The target is an antibiotic biosynthesis monooxygenase family protein from Aureivirga, or possibly one domain of it.

Target sequence: MKKTKDFTNCYAVIFVSERTDFDEEGYQKMAVEIENLVHKQNGFLGLDFGKDEKRITISYWETLEDIKNWKNNPRHQKAIADGKAKWYKNYSLRICKIEKSYDWELL

Starting nanobody, numbered sequentially along the chain: QVQLVESGGGLVQAGGSLRLSCAASGITVDDYIMAWYRQDPGKQRALVARIFYTGYTRYDDSVKGRFTISRDNAKNTVHLQMNSLKPEDTAVYYCNALLTSRNLSYWGQGTQVTVSS

Co-folded model of the target and the binder:
């Protein structure tokens, strides 16, 4: 039994952002809500998160249509609007097709 | 301890049917995105069918209309009904369980399907 994620021919959405200092409590509440909701979306396969100077979220999806459906989700739309209005200084979003996927683990 | 055990593979003539089963222990199949993958010699595993938390299913184009993935929560198993089998369906088939909230994925050991012409 191995813990192996295989996302070959799936899609990654790379979201890189910088936060404002505004409304940390509201941002954290939104982040929890969106994370709980996204795990129930058809086509969602997982995410990775990193933070240093910037916040990086990589979400994994089975199809482009699944990404589109998630973008159009009303609660997600509100989070996007609130993000532009108060939480983010900037962000970038890149939708990528994963051509090859493999994992490695230290034993 | 999580274990996925595939069964139901074997030798079958083209046009025939097989039903693969994946018995799970240490997890509840209803809490995972379950899938069947296939592997040809020297190649990476390729998705065949997937069933999401909601019961929604996805299939590789080559098997649509011929294969059906299903979940039996009472028996904690996942099945792949394989109809109208072709020689090109010959492969080792693996059961996979994915828990998106923890980025965890488990694999079974595989079951051989061989389709003769």
């Amino acid at each position: 039994m191995k813990k192996t994620k295989d996302f070959t021919n799936c899609y990654a959405v790379i979201f890189v952002s910088e936060r404002t200092d505004f409304d940390e409590e509201g941002y954290q509440k939104m982040a929890v809500e969106i994370e709980n909701l996204v795990h129930k979306q058809n086509g969602f396969l997982g995410l990775d998160f990193g933070k240093d100077e910037k916040r990086i979220t990589i979400s994994y999806w089975e199809t482009l249509e699944d990404i589109k459906n998630w973008k159009n989700n009303p609660r997600h739309q509100k989070a996007i609007a609130d993000g532009k209005a108060k939480w983010y200084k900037n962000y970038s979003l890149r939708i990528c097709k994963i051509e090859k996927s493999y994992d490695w683990e230290l034993l | 301890q999580v274990q996925l055990v595939e069964s139901g593979g074997g030798l079958v003539q083209a046009g025939g049917s097989l039903r693969l089963s994946c018995a799970a222990s240490g997890i509840t199949v209803d809490d995972y995105i379950m899938a069947w993958y296939r592997q040809d010699p020297g190649k990476q595993r390729a998705l065949v069918a997937r069933i999401f938390y909601t019961g929604y299913t996805r299939y590789d184009d080559s098997v649509k209309g011929r294969f059906t993935i299903s979940r039996d929560n009472a028996k904690n198993t996942v099945h792949l009904q394989m109809n109208s089998l072709k020689p090109e369906d010959t492969a080792v088939y693996y059961c996979n369980a994915l828990l998106t909230s923890r980025n965890l994925s488990y694999w079974g050991q595989g079951t051989q399907v061989t389709v003769s012409s």

All structures and binding effects here are model predictions, and experiments might show something different.

The first variant is p.Phe52Arg + p.Tyr106Arg, and its predicted effect is strongly negative. In the starting binder, Phe52 of CDR2 rests against the target's Asn42 and Gly43, while Tyr106 of CDR3 lies against the target's Met1 and Lys3. The variant cannot be placed on the target with confidence. Trading two flat rings for flexible cations may cost packing, and the target's lysine-rich N-terminus may repel an arginine. The starting design remains the parent.

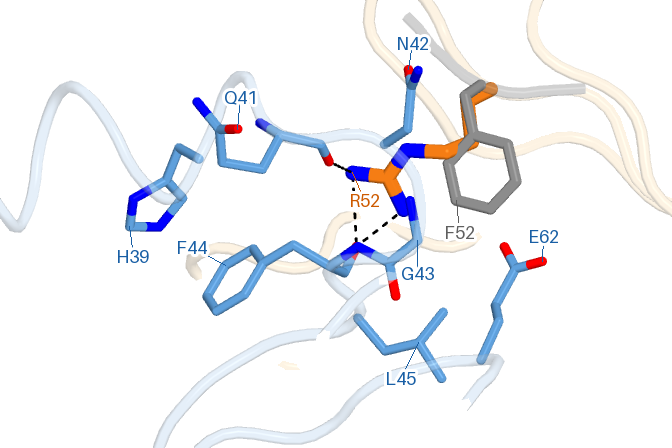
Close-up of p.Phe52Arg near target Asn42, Gly43 and Glu62, with the old side chain gray, the new one orange and the target's residues blue. In every panel, a dashed line is a polar contact in that particular model; the text counts only contacts that most of the models share.

The pair p.Thr54Ser + p.Tyr106Leu is computed to be favorable. In CDR2, Ser54 keeps the hydrogen bond that threonine made to target Asn42, so the methyl group appears dispensable. Leu106 leaves target Lys3 but stays against Met1, a natural partner for an aliphatic side chain. Elsewhere, binder Val2, Arg50 and Trp107 gain packing against target Met1, Glu62 and Lys2, respectively. Binder Ser101 loses its packing with target His39, and binder Asn103 its hydrogen bond to target Asp48. The benefit cannot be divided between the mutations, and both pass into the new parent.

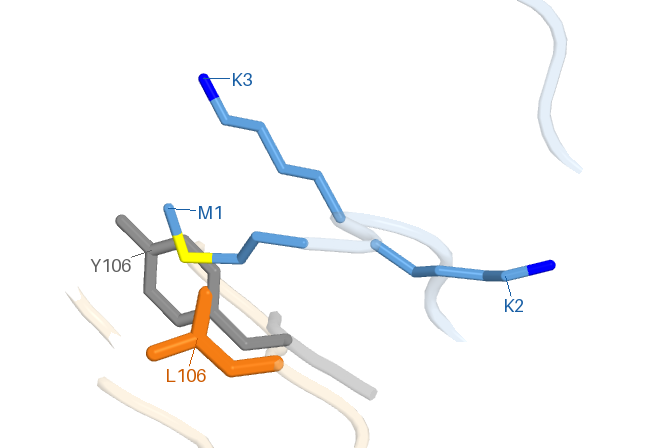
Position 106 of the binder in p.Tyr106Leu, with target Met1, Lys2 and Lys3.

For p.Arg50Lys + p.Ser105Arg, the predicted effect is negative and large. The parent's Arg50, in CDR2, leans on target Leu45 and Glu62 and forms a salt bridge with the latter. Its Ser105, in CDR3, hydrogen-bonds to the backbone of target Thr4 and touches Lys5. No dependable binding mode emerges for the variant. Lysine keeps the charge but lacks arginine's broad guanidinium group, and Arg105 would bring positive charge close to a target lysine. Either could be costly, and the parent is kept.

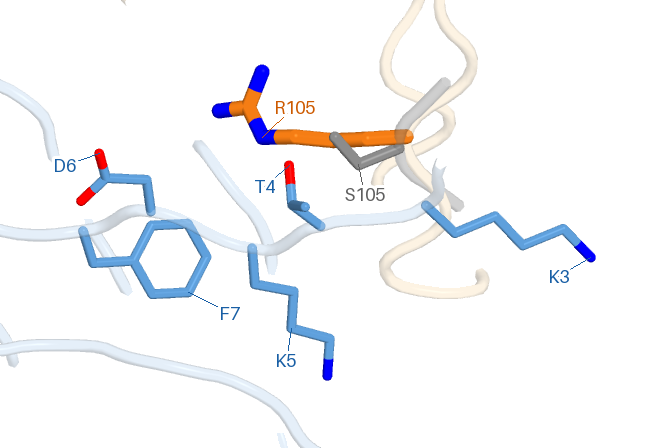
The mutation p.Ser105Arg beside the target segment from Lys3 to Phe7.

With p.Tyr56Leu + p.Ser105Gly, the predicted effect is positive. Leu56 in CDR2 covers target Asn42 as tyrosine did, so this contact needs no ring. Gly105 gives up the packing with target Lys5 but bonds to Thr4 backbone to backbone, which requires no side chain. Binder Leu98 now reaches target Lys5, binder Asn103 gains a backbone hydrogen bond with that same residue, and framework Gln44 meets target Lys100. CDR3 may be settling more closely along the target's N-terminus, although neither mutation is tested alone. This variant becomes the parent.

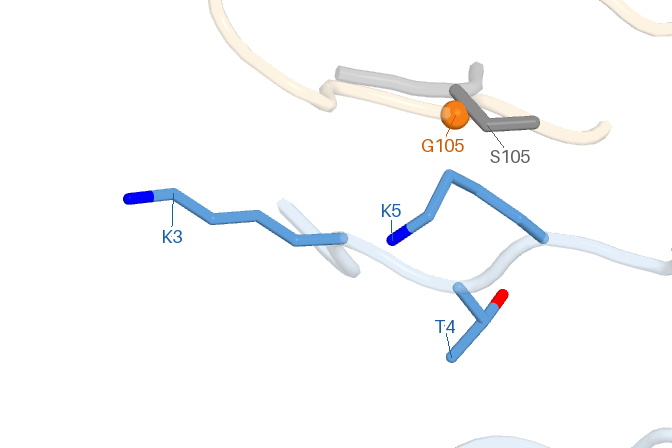
A view of p.Ser105Gly with target Lys3, Thr4 and Lys5.

The combination p.Leu56Asn + p.Gly105His is computed to be highly unfavorable. It changes the binder residues that cover target Asn42 and pair with the backbone of Thr4, and the resulting complex is too uncertain to interpret. Asparagine is similar in size to leucine but polar, so it may make a poorer packing surface. What histidine does is unresolved, and neither mutation is retained.

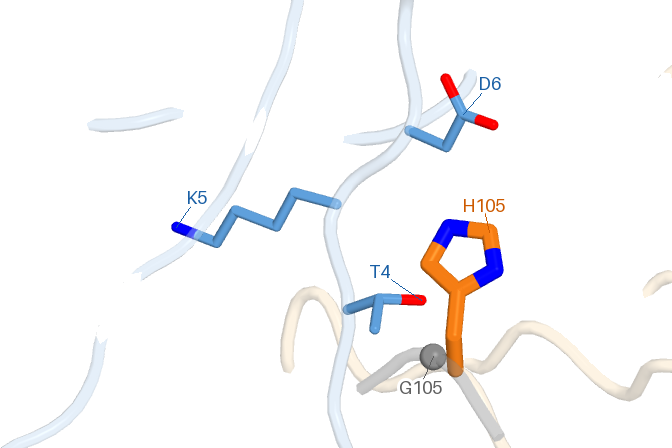
Close-up of p.Gly105His alongside target Thr4, Lys5 and Asp6.

A large negative effect is predicted for p.Arg58Lys + p.Leu104Trp. In the parent, Arg58 of CDR2 forms salt bridges with both Glu62 in a target loop and Asp66 in a target helix, while Leu104 of CDR3 lies against target Lys3. The variant has no well-defined position on the target. A guanidinium group can span two carboxylates more readily than lysine's single amine, and tryptophan may fit poorly where leucine sat. The parent stands.

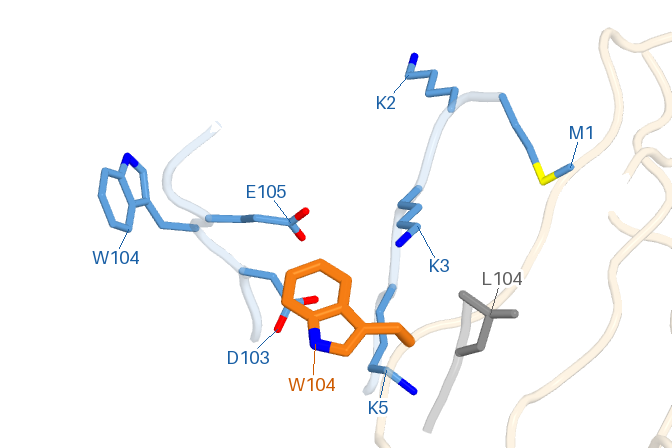
The mutation p.Leu104Trp, shown with target Met1 to Lys3, Lys5 and Asp103 to Glu105.

The variant p.Leu56Tyr + p.Leu104Glu is computed to be markedly unfavorable. The restored Tyr56 still covers target Asn42, and binder Arg58 gains packing against target Glu62. Glu104, however, loses leucine's contact with target Lys3 and only grazes Lys5. An acid might seem well matched to these lysines, but no salt bridge appears. The parent's leucine may be using the hydrocarbon stem of Lys3, though the return to tyrosine could also contribute. Both mutations are dropped.

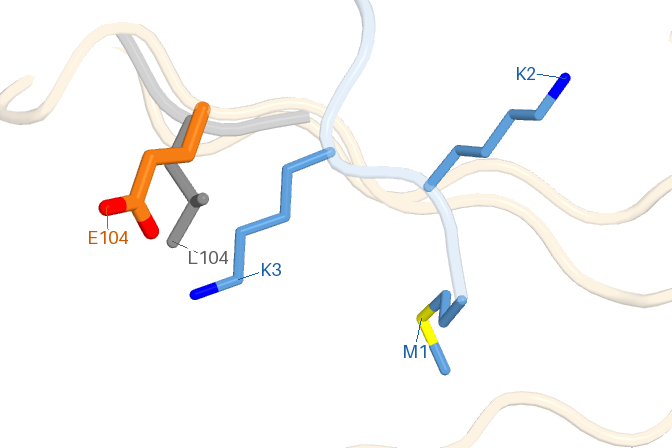
Binder position 104 in p.Leu104Glu, next to target Met1, Lys2 and Lys3.

For p.Arg58Lys + p.Leu106Asn, the computed effect is very unfavorable. The residues replaced are the arginine that bridges target Glu62 and Asp66 and the leucine that rests on target Met1, and the variant's placement is unreliable. Lys58 has now fared badly with two different partners, which suggests that charge alone is insufficient there. Asparagine would also offer methionine little nonpolar surface. The parent is unchanged.

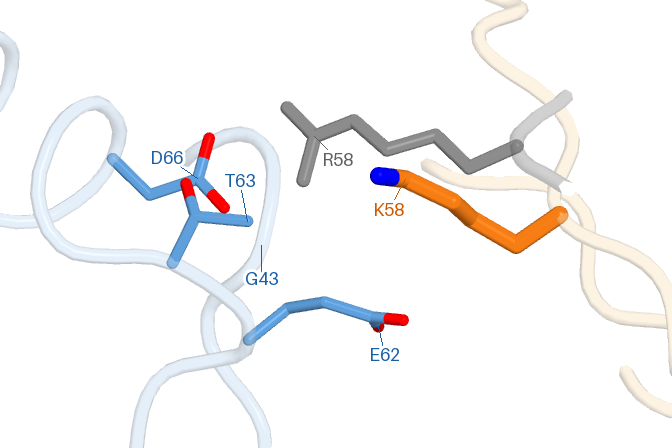
A view of p.Arg58Lys among target Gly43, Glu62, Thr63 and Asp66.

The predicted effect of p.Leu98Ser + p.Gly105Ser is sharply negative. The parent's Leu98, in CDR3, touches target Lys5 and the strand residue Leu45, and its Gly105 bonds to the backbone of target Thr4. The variant yields no trustworthy complex. Earlier parents accommodated Ser105, so the loss of hydrophobic contact between the two leucines is a plausible explanation, though it is not isolated. Neither serine is carried forward.

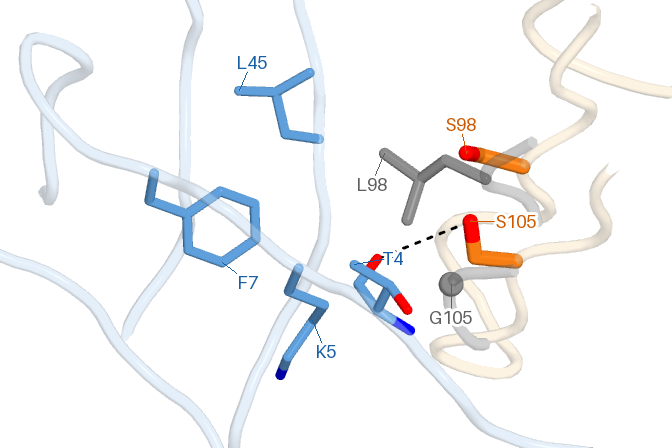
The mutations p.Gly105Ser and p.Leu98Ser with target Thr4, Lys5, Phe7 and Leu45.

Combining p.Phe52Leu + p.Ser101Tyr gives a large negative predicted effect. In this parent, Phe52 lies across target Asn42, Gly43 and Glu62, whereas Ser101 of CDR3 only brushes target His39. How the variant would sit is uncertain. Glycine leaves the target backbone exposed, and a flat ring may cover it better than branched leucine can. Tyr101 also adds considerable bulk with unknown consequences. The parent is retained.

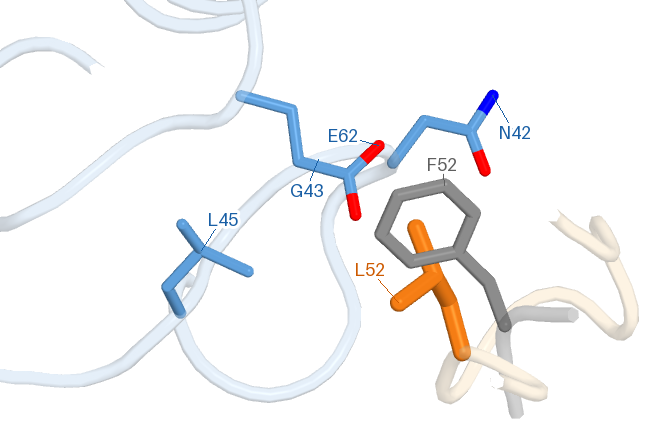
Close-up of p.Phe52Leu facing target Asn42, Gly43, Leu45 and Glu62.

The variant p.Phe52Thr + p.Leu98Asn is computed to be strongly unfavorable. It removes both the ring over target Asn42, Gly43 and Glu62 and the leucine against target Lys5 and Leu45, and no convincing arrangement of the two proteins remains. Both replacements are more polar, and threonine is much shorter than phenylalanine, so lost nonpolar contact is a reasonable inference. The variant is set aside.

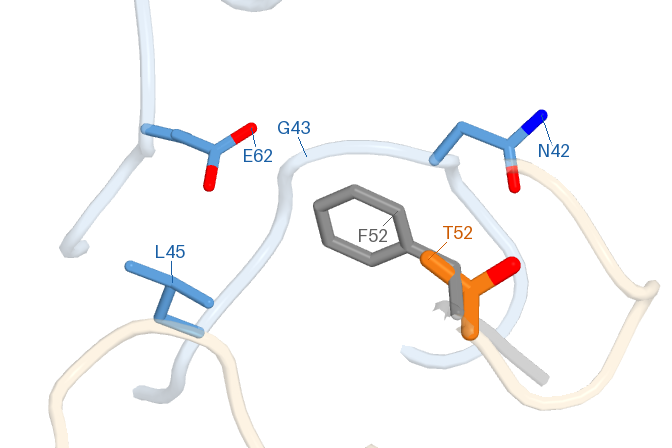
The mutation p.Phe52Thr near target Asn42, Gly43, Leu45 and Glu62, with the variant laid onto the parent's pose.

With p.Phe52Lys + p.Leu56Met, the predicted effect is decidedly negative. Both of the parent's side chains touch target Asn42, and the variant's contacts cannot be assigned reliably. Lysine could in principle pair with nearby target Glu62, but like arginine it lacks the aromatic ring. Methionine preserves nonpolar character at the price of greater flexibility. Neither mutation enters the parent.

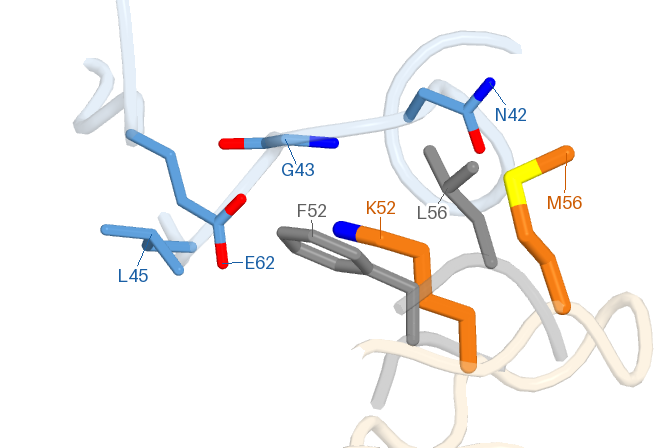
A view of p.Phe52Lys and p.Leu56Met with target Asn42, Gly43, Leu45 and Glu62.

The pair p.Phe52Leu + p.Leu104Met is computed to be unfavorable by a wide margin. The parent's contacts at stake are those with the target's Asn42–Gly43 loop, Glu62 and Lys3, and the variant's binding mode is unresolved. Both replacements are hydrophobic, so that property alone does not seem enough. A second poor result with Leu52 hints that shape matters there, without clearing Met104. The parent stays in place.

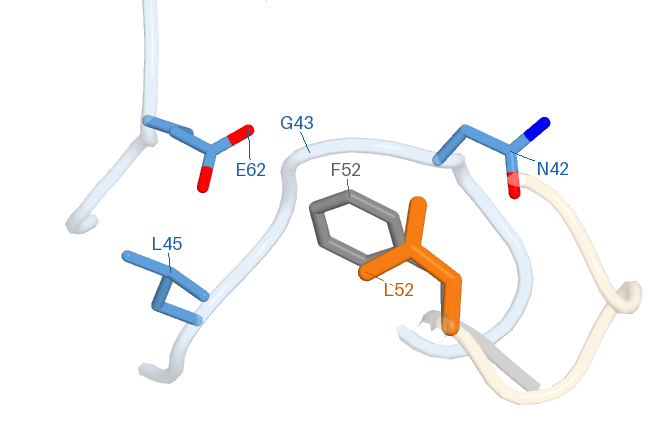
The mutation p.Phe52Leu beside target Asn42, Gly43, Leu45 and Glu62, with the variant superimposed on the parent's pose.

For p.Phe52Tyr + p.Gly105Trp, the predicted effect is positive. Tyr52 keeps a ring against target Asn42 and Gly43, extends to Leu45, and hydrogen-bonds to Glu62, a suitable acceptor for its hydroxyl. Trp105 exchanges glycine's backbone bond to target Thr4 for broad packing along Lys5, Asp6 and Phe7. That position therefore has room for a large side chain, and bulk alone is unlikely to explain the results with arginine and histidine.

Packing against target Glu62 shifts from binder Arg50 to Arg58. In the framework, Tyr37 loses a hydrogen bond to the backbone of target Asp6, and Gln44 leaves target Lys100. Either aromatic mutation, or both, could supply the gain, and together they define the new parent.

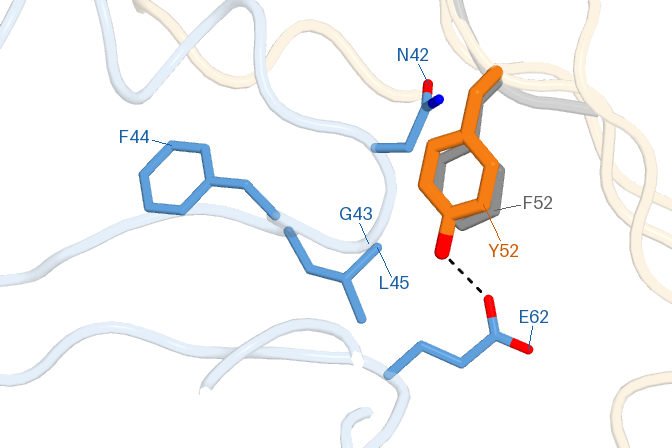
Close-up of p.Phe52Tyr with target Asn42 to Leu45 and Glu62.

The predicted effect of p.Arg58His + p.Trp105His is heavily negative. The parent's Arg58 engages target Glu62 and Asp66, and its Trp105 spreads over target Lys5 to Phe7. The variant finds no credible placement. Histidine is shorter than arginine and usually uncharged, making it an unlikely substitute in the salt bridges, and it offers less nonpolar surface than tryptophan. Both parental residues are kept.

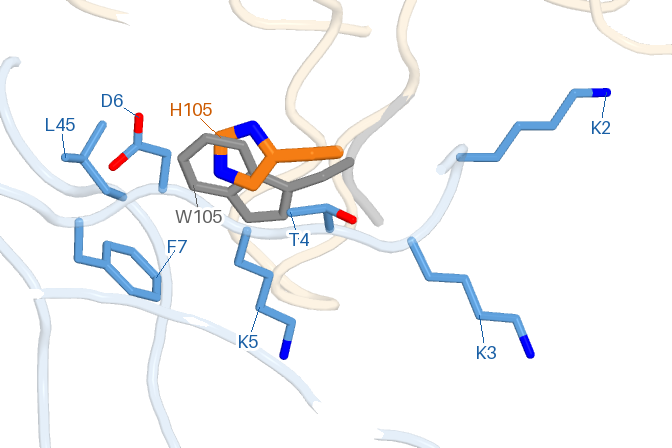
The mutation p.Trp105His with target Lys2 to Phe7 and Leu45, the variant laid onto the parent's pose.

The variant p.Arg50Gln + p.Leu56Ile is computed to be very unfavorable. Arg50 supplies the parent with packing against target Leu45 and a salt bridge to Glu62, while Leu56 covers target Asn42. The variant's geometry is too doubtful to show what survives. Neutral glutamine cannot form the salt bridge, and isoleucine branches closer to the backbone, which may alter the fit. The parent continues unchanged.

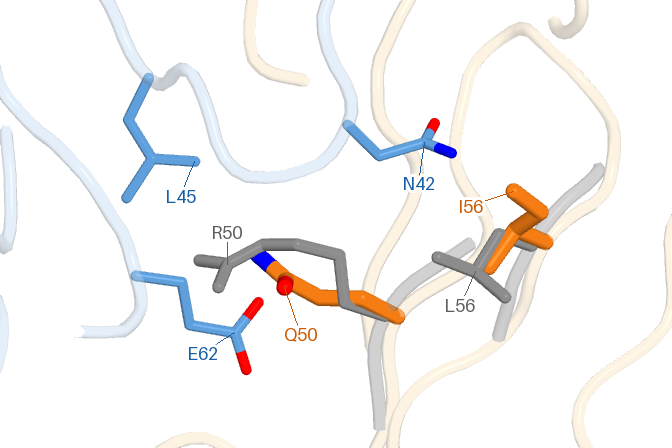
The mutations p.Arg50Gln and p.Leu56Ile near target Asn42, Leu45 and Glu62, with the variant overlaid on the parent's pose.

For p.Tyr52Asn + p.Thr100Ser, the predicted effect is negative and substantial. Asn52 makes only glancing contact with target Lys40 and Asn42, losing tyrosine's packing and its hydrogen bond to Glu62. In CDR3, Ser100 still touches target Phe44 and Leu45 but lacks threonine's contact with Gly46 and its hydrogen bond to His39. Binder Arg50 also comes away from target Leu45. Serine retains a hydroxyl, so threonine's methyl may help to orient it, although the change at position 52 could disturb this region too. The variant is not adopted.

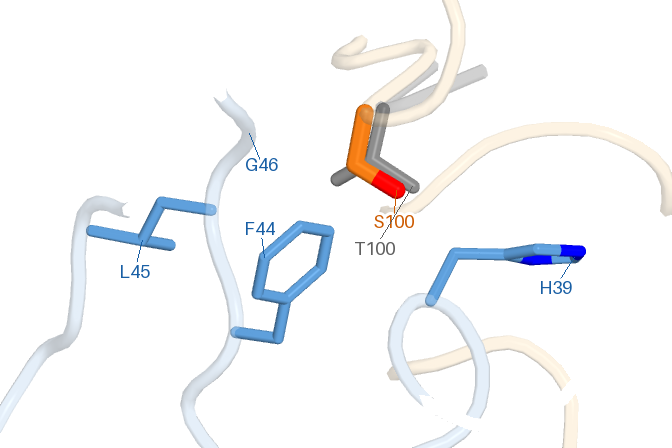
A view of p.Thr100Ser with target His39, Phe44, Leu45 and Gly46.

The combination p.Leu98Tyr + p.Leu106Glu is computed to be highly unfavorable. Tyr98 keeps the packing against target Leu45 and adds a hydrogen bond to its backbone. Leu106 only skims target Lys2 in this parent, and Glu106 makes no lasting contact. Binder Ser101 regains target His39, and binder Asn103 bonds to target Lys5 while losing the backbone of Leu47. Binder Tyr37 and Trp105 both lose their packing with target Asp6. The new hydrogen bonds apparently do not repay this rearrangement, and the parent is retained.

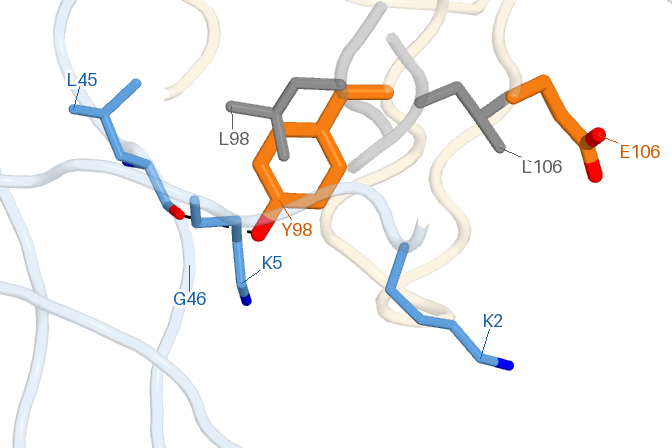
The mutations p.Leu98Tyr and p.Leu106Glu with target Lys2, Lys5, Leu45 and Gly46.

A strongly negative effect is predicted for p.Arg50Ser + p.Leu98Phe. Both parental residues touch target Leu45, and the variant cannot be positioned reliably. Serine has neither the reach nor the charge to replace arginine's salt bridge with target Glu62. Phenylalanine, like tyrosine, may be the wrong shape for the space that Leu98 fills. Neither mutation is kept.

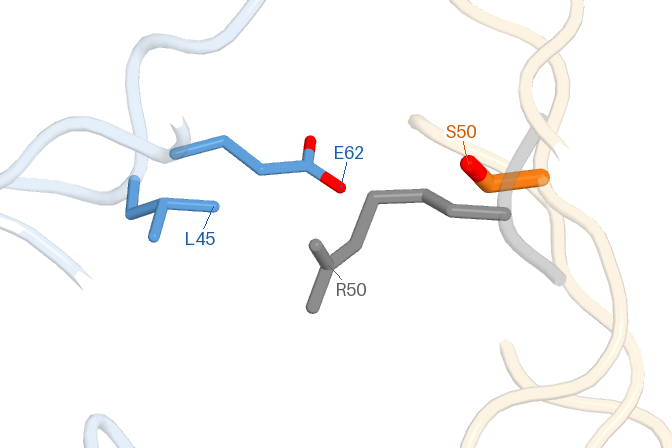
Close-up of p.Arg50Ser with target Leu45 and Glu62, the variant laid onto the parent's pose.

The best design overall is the parent established by p.Phe52Tyr + p.Gly105Trp. Relative to the start it carries p.Phe52Tyr + p.Thr54Ser + p.Tyr56Leu + p.Ser105Trp + p.Tyr106Leu. Their combined predicted effect is strongly positive, and the interface is modelled with confidence.

Final sequence: QVQLVESGGGLVQAGGSLRLSCAASGITVDDYIMAWYRQDPGKQRALVARIYYSGLTRYDDSVKGRFTISRDNAKNTVHLQMNSLKPEDTAVYYCNALLTSRNLWLWGQGTQVTVSS

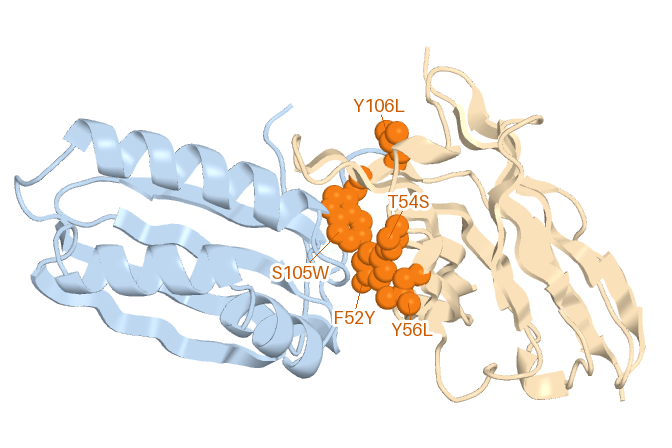
The whole final complex, with the target pale blue, the binder pale orange and the side chains that differ from the start as orange spheres.

In CDR2, the predictions favor arginines at binder positions 50 and 58, facing the acidic patch of target Glu62 and Asp66. Position 52 appears to need an aromatic ring over target Asn42 and Gly43, with tyrosine also able to bond to Glu62. Target Asn42 is further served by a small hydroxyl-bearing residue at binder position 54 and a leucine at 56.

In CDR3, the predictions favor Leu98 against target Leu45, Thr100 between target His39 and the Phe44–Gly46 segment, and Asn103 bonded to the backbone of target Leu47. Along the target's N-terminus they favor binder Trp105, supported by framework Tyr37 and Trp107. Leucines are retained at binder positions 104 and 106, though neither is a main contact in the final complex.

The predictions argue against replacing either arginine, even with lysine, removing the ring at 52, or putting polar or aromatic residues at 98. They also give no support to adding charge at binder positions 104 to 106. Because every mutation is tested with a partner, these preferences are inferences, firmest where different pairings agree.